The surface that this nanobody covers on its target, a DUF6894 domain-containing protein from Hyphomicrobiales, is formed mainly by a helix, the loop leading into it and part of a strand. Hydrophobic side chains lie there among several acidic ones.

The target sequence is: MPRFFFDTDDGNFRNLDDEGFELLSIEAARIEALDALPDMARNKLPAQDHRTYSVRVRDEAGTVVYSATLDLVGEWHIPRAGS

The starting nanobody sequence is: EVQLVESGGGVVQPGGSLRLSCAASGFPMGRGNMYWYRQAAGIERELIASILGTGPEPYVDSVKGRFTISRDNSENTMYLQMNSLRAEDTGLYYCAASKISSPSGRKRYWGQGTLVTVSS

Computed backbone of the complex, before any changes:
């Protein structure tokens, strides 16, 4: 059964997965990676108008087989202090 | 805190059926990735069925067509319907959940298991 490793970056902290997770297929690993992005955003909401969350899927050989990114981009459309 | 509690295990004859339940708390069942594992004596815990968000429900070949994973979001409960049970299905059945958080990364949560014995 293939094992995949899920490295995460929430814009401030990077976590390298050294344990891994056995999954039934590479498609299951892709779904796990995609599902992680909203949860990372919910758990660590930014104070800034820009934040990037990312996940990288590595196989047992260390090859990156999938990656995904979620970008938060906020913008004021009214004058703000300090602008 | 995530808690997972399995129930529904028991003794059944070959060809019989059982339905396992996994009640979750502290984990949003409807959008999470949930899993069933089994462990026979002297063997490593084996992933047998998955429910991946709202997407596919993959199974290992040895249970395809006999086992069905499902969930009821209103009860925050996952199920494993096991039909046409065989002696080789005997073991301790665990539900599991996976959640990625920052800065901790991926975390896995396990239930304590429910025993299924298939014997004549």

All structures and binding effects described here are computational predictions rather than experimental measurements.

In the starting model, binder N33 and Y35 of CDR1 hydrogen bond to target E32 on the helix. CDR2 and framework L47 cover nonpolar residues, including target L24 and I31, while CDR3 gathers around target F21. Each design makes one substitution in the incumbent, the best design so far, and is judged against it.

The first design changes S to A at position 50, in CDR2, and is predicted to bind less avidly than the incumbent. The serine only grazes target L24, and the alanine variant cannot be placed reliably on the target. So slight a contact does not explain the cost of removing the hydroxyl.

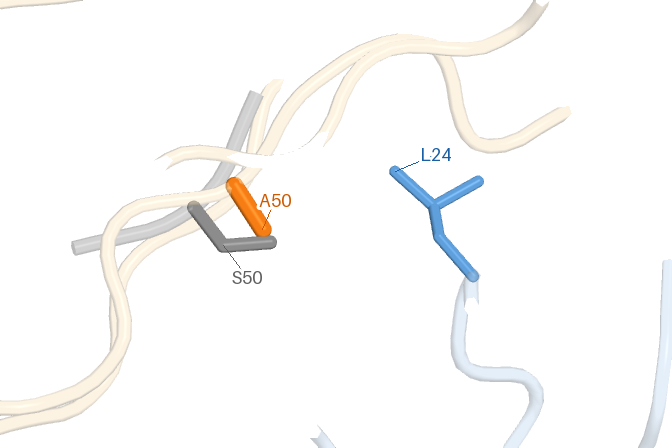
S to A at position 50 beside target L24, with the old side chain gray, the new one orange and target residues blue. The close-ups each come from a single predicted structure, whose polar contacts are dashed; only those that persist from model to model count as bonds in the text.

With Y to W at position 35, in CDR1, predicted affinity is lower than the incumbent's. The tyrosine rests against target F21 and L23 and hydrogen bonds to target E32, suiting a spot where nonpolar surface meets a carboxylate. No dependable pose emerges for tryptophan, which is larger and lacks the hydroxyl, and so may be unable to fill both roles.

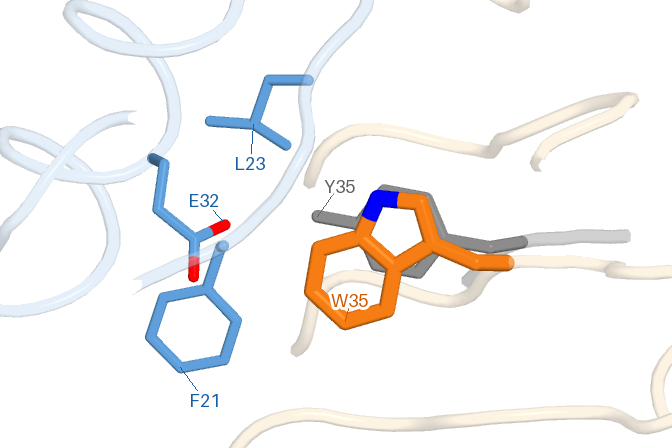
Y to W at position 35, with target F21, L23 and E32.

Carrying Y to R at position 35, the binder forms a weaker predicted interaction than the incumbent. Arginine could in principle pair with target E32, but the model finds no convincing arrangement. A flexible, charged chain is probably a poor replacement for a ring against target F21 and L23.

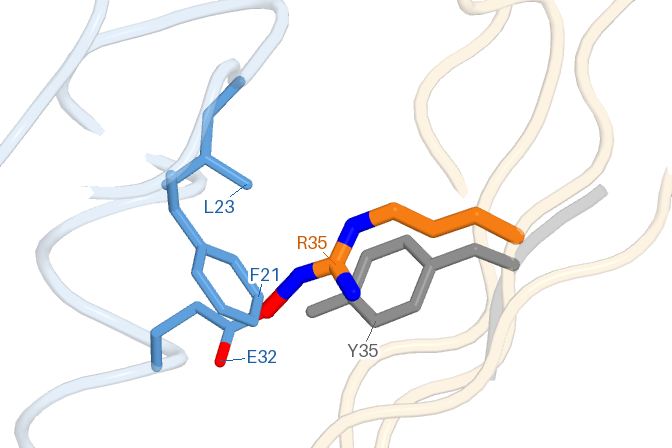
Y to R at position 35, with target F21, L23 and E32.

Changing P to E at position 58, in CDR2, is expected to raise affinity greatly. Proline lies against target L24; glutamate keeps that contact and adds a hydrogen bond to target S25. Its methylene groups can meet the leucine while its carboxylate accepts a bond that proline's side chain cannot, which plausibly accounts for the gain. This design becomes the incumbent.

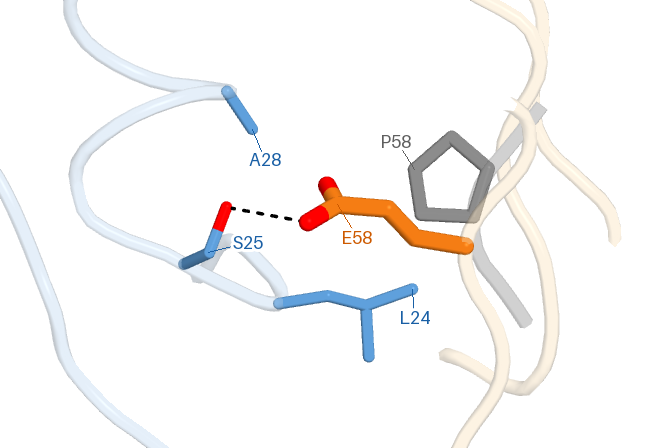
P to E at position 58, with target L24, S25 and A28.

The design with L to H at position 52, also in CDR2, is predicted to bind less avidly than the new incumbent. Both side chains touch A28 and I31 on the target helix, so the contacts alone do not separate them. The more polar imidazole may be a poorer match for this aliphatic patch.

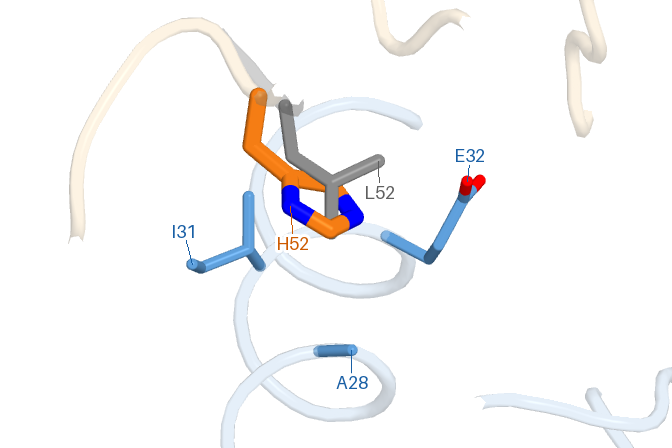
L to H at position 52, with target A28, I31 and E32.

For Y in place of L at position 52, computed affinity is lower. Tyrosine still covers target A28 and I31, but binder N33 loses its hydrogen bond to target D35. Taken with histidine, this suggests that leucine fits the patch better than a rigid ring bearing a polar group.

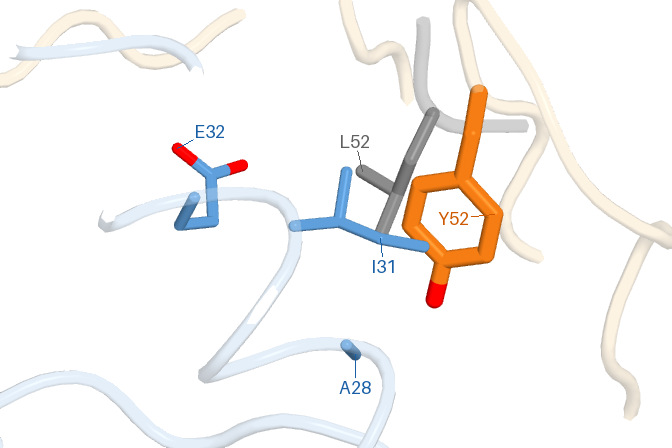
L to Y at position 52, with target A28, I31 and E32.

With G to L at position 105, in CDR3, the modelled interaction is weaker than the incumbent's. Glycine scarcely reaches target N15, and leucine finds no lasting partner. The loop's contacts also shift: the backbone of binder S101 bonds to target N43 and binder P103 meets target D10, but binder S102 loses its hydrogen bond to target D10 and its packing against target D10 and M40. Glycine may permit a backbone shape that leucine disfavors.

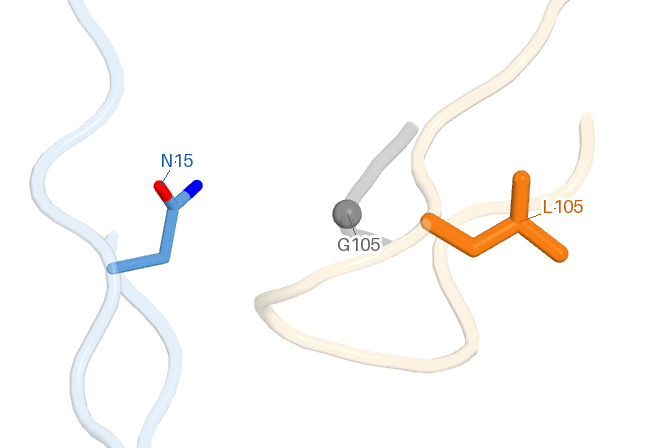
G to L at position 105, with target N15.

Changing N to Y at position 33, in CDR1, is expected to lower affinity sharply. Asparagine hydrogen bonds to target E32 and D35. Tyrosine lies across I31, E32 and D35 of the target and bonds to the backbone of that isoleucine instead. The broader packing apparently cannot replace a small amide's bonds to the acidic residues.

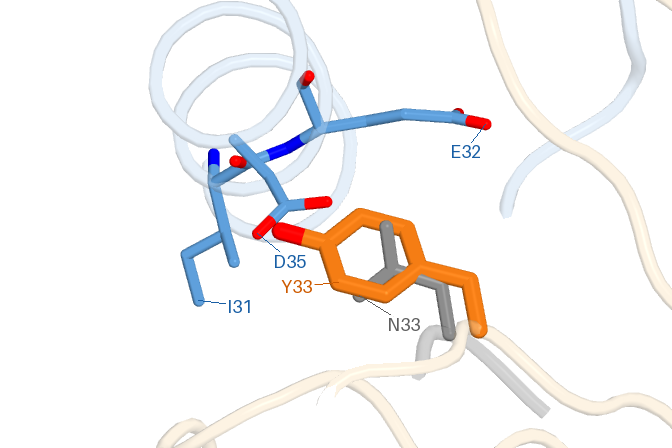
N to Y at position 33, with target I31, E32 and D35.

The design with E to H at position 58 is predicted to bind far less avidly than the incumbent. It gives up the glutamate that engages target L24 and S25, and yields no trustworthy pose. Histidine can form hydrogen bonds, but its ring may lack the appropriate reach or geometry.

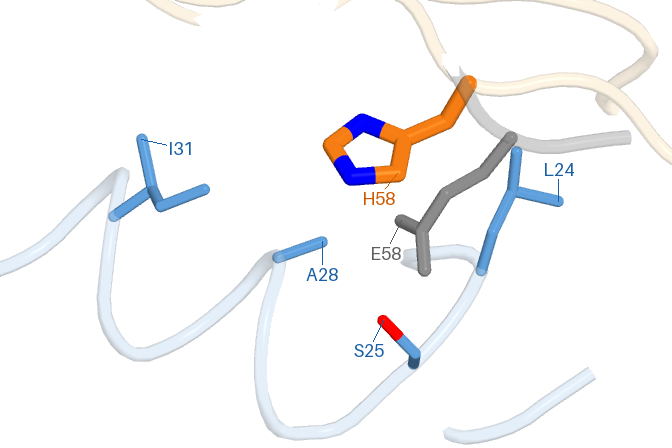
E to H at position 58, with target L24, S25, A28 and I31.

For S to W at position 50, predicted affinity is much lower. Serine makes only marginal contact with target L24, yet that need not mean there is room to spare. The tryptophan variant has no reliable placement, so crowding against the target loop is a possibility only.

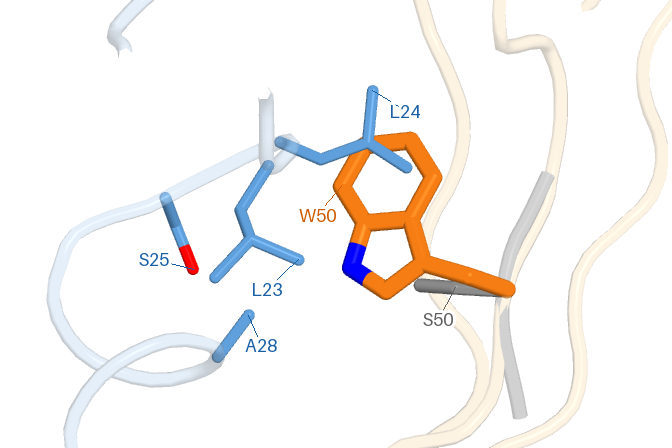
S to W at position 50, laid onto the incumbent's pose, with target L23, L24, S25 and A28.

Carrying S to G at position 50, the binder forms an interaction predicted to roughly match the incumbent's. Glycine, like serine, just brushes target L24. Elsewhere, binder R31 gains salt bridges to target D35 and D39, while binder N33 trades its contacts with target E32 and D35 for a bond to the backbone of target A28. These changes may offset each other, and serine is retained. Since alanine fares worse in the starting background, size alone does not explain this position.

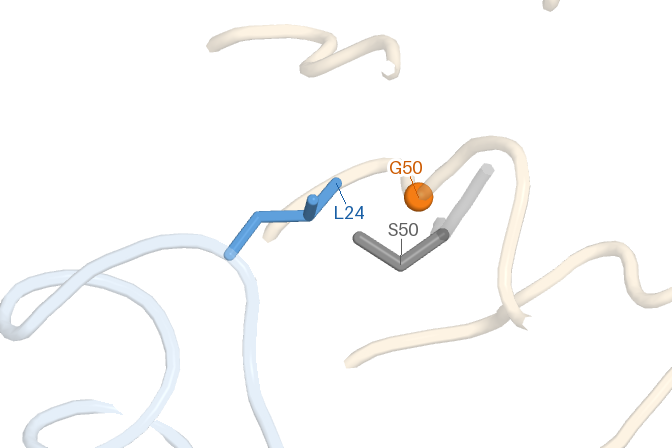
S to G at position 50, with target L24.

Changing Y to R at position 35, now with binder E58 present, is expected to lower affinity steeply. The tyrosine that spans target F21, L23 and E32 is again removed, and again no convincing complex results. The gain at position 58 does not appear to make this ring dispensable.

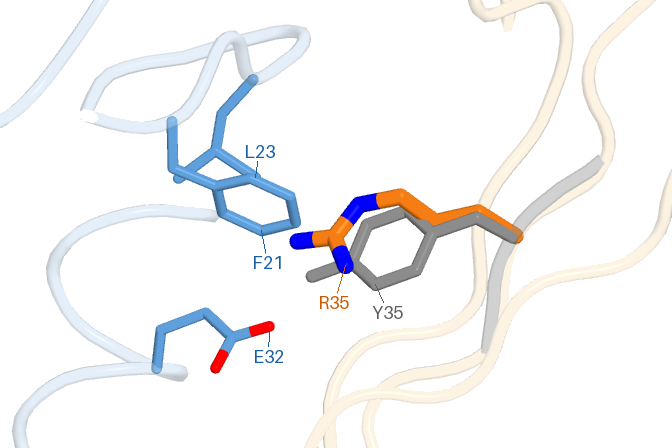
Y to R at position 35, laid onto the incumbent's pose, with target F21, L23 and E32.

The design with E to M at position 58 is predicted to bind less avidly than the incumbent. Methionine preserves the contact with target L24 and extends to target E27 and A28, but the hydrogen bond to target S25 disappears. As the two side chains are similar in length, glutamate's polar tip seems worth more than the added packing.

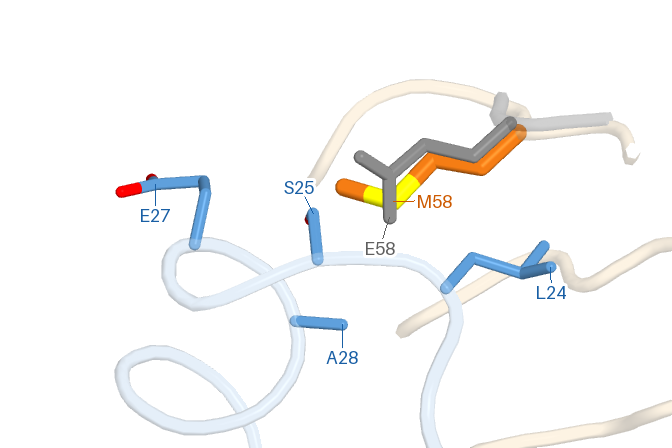
E to M at position 58, with target L24, S25, E27 and A28.

With R to Y at position 106, in CDR3, computed affinity is lower. In the incumbent, arginine forms salt bridges with target D17 and E19, bonds to the backbone of target G20, and lies along target G20 and F21. Tyrosine instead contacts target F6 and E32, hydrogen bonding to the latter's side chain and backbone. These contacts probably do not repay the loss of a positive charge beside the acidic loop.

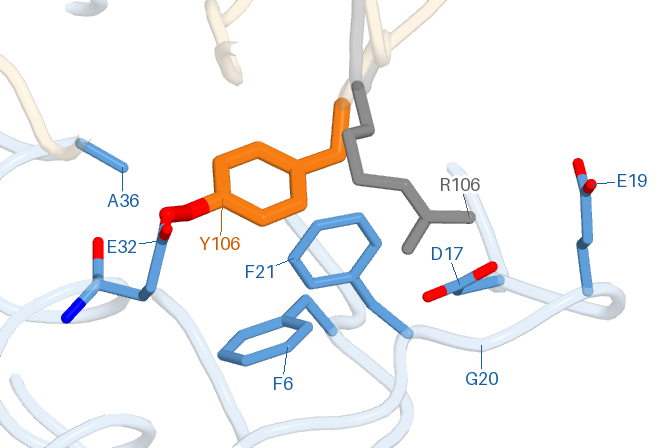
R to Y at position 106, with target F6, D17, E19, G20, F21 and E32.

Carrying E to T at position 58, the binder forms a much weaker modelled interaction than the incumbent. Its position on the target is too uncertain to assign contacts. Threonine is polar but short and branched, and may be unable to engage target L24 and S25 together as glutamate does.

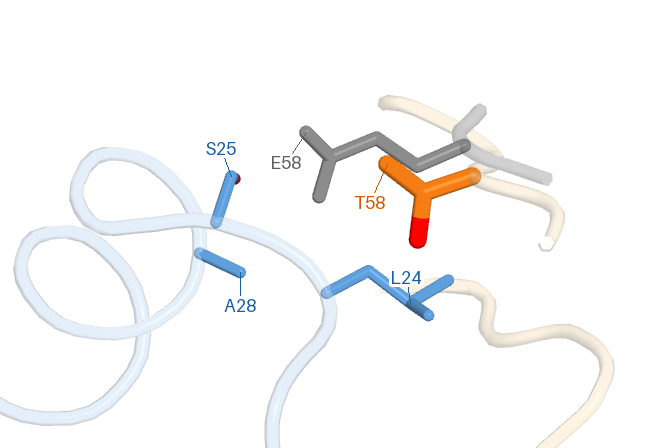
E to T at position 58, with target L24, S25 and A28.

Changing S to Y at position 101, in CDR3, is expected to raise affinity. Serine hydrogen bonds to target N43. Tyrosine keeps a bond to that residue, adds one to target D10, and settles against target D10, D39, M40 and N43. Nearby, binder K99 gains a salt bridge to target D39, binder I100 meets target F21 and binder P103 meets target N43, although binder S102 releases target D10 and M40. A ring with a polar tip seems well suited to bridging helix and loop here, and this design becomes the incumbent.

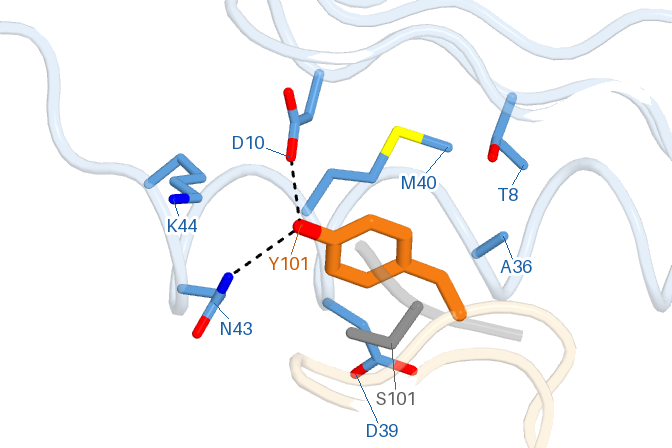
S to Y at position 101, with target T8, D10, A36, D39, M40, N43 and K44.

The best design overall combines P to E at position 58 with S to Y at position 101. It is predicted to bind far better than the starting nanobody, though its interface is modelled with only moderate confidence.

Its sequence is: EVQLVESGGGVVQPGGSLRLSCAASGFPMGRGNMYWYRQAAGIERELIASILGTGPEEYVDSVKGRFTISRDNSENTMYLQMNSLRAEDTGLYYCAASKIYSPSGRKRYWGQGTLVTVSS

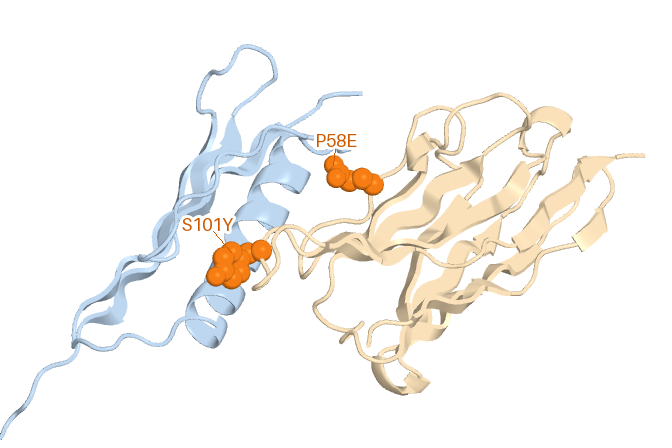
The whole final complex, with the target pale blue, the binder pale orange and the substituted side chains, E58 and Y101, as orange spheres.

Against this target, the predictions favor side chains that pack and hydrogen bond at once: tyrosine at binder position 35 for target F21, L23 and E32, glutamate at 58 for target L24 and S25, and tyrosine at 101 for target D10, M40 and N43. They also favor a small amide at binder position 33 facing the helix's acidic residues, leucine at 52 on its aliphatic patch, and arginine at 106 beside the acidic loop. Binder position 105 does better as glycine than as leucine, and position 50 accepts serine or glycine but disfavors alanine and especially tryptophan. The substitutions to avoid, on these predictions, are those that bring rings to positions 33 or 52, replace the tyrosine at 35, or exchange a well-placed hydrogen bond or salt bridge for broader packing alone.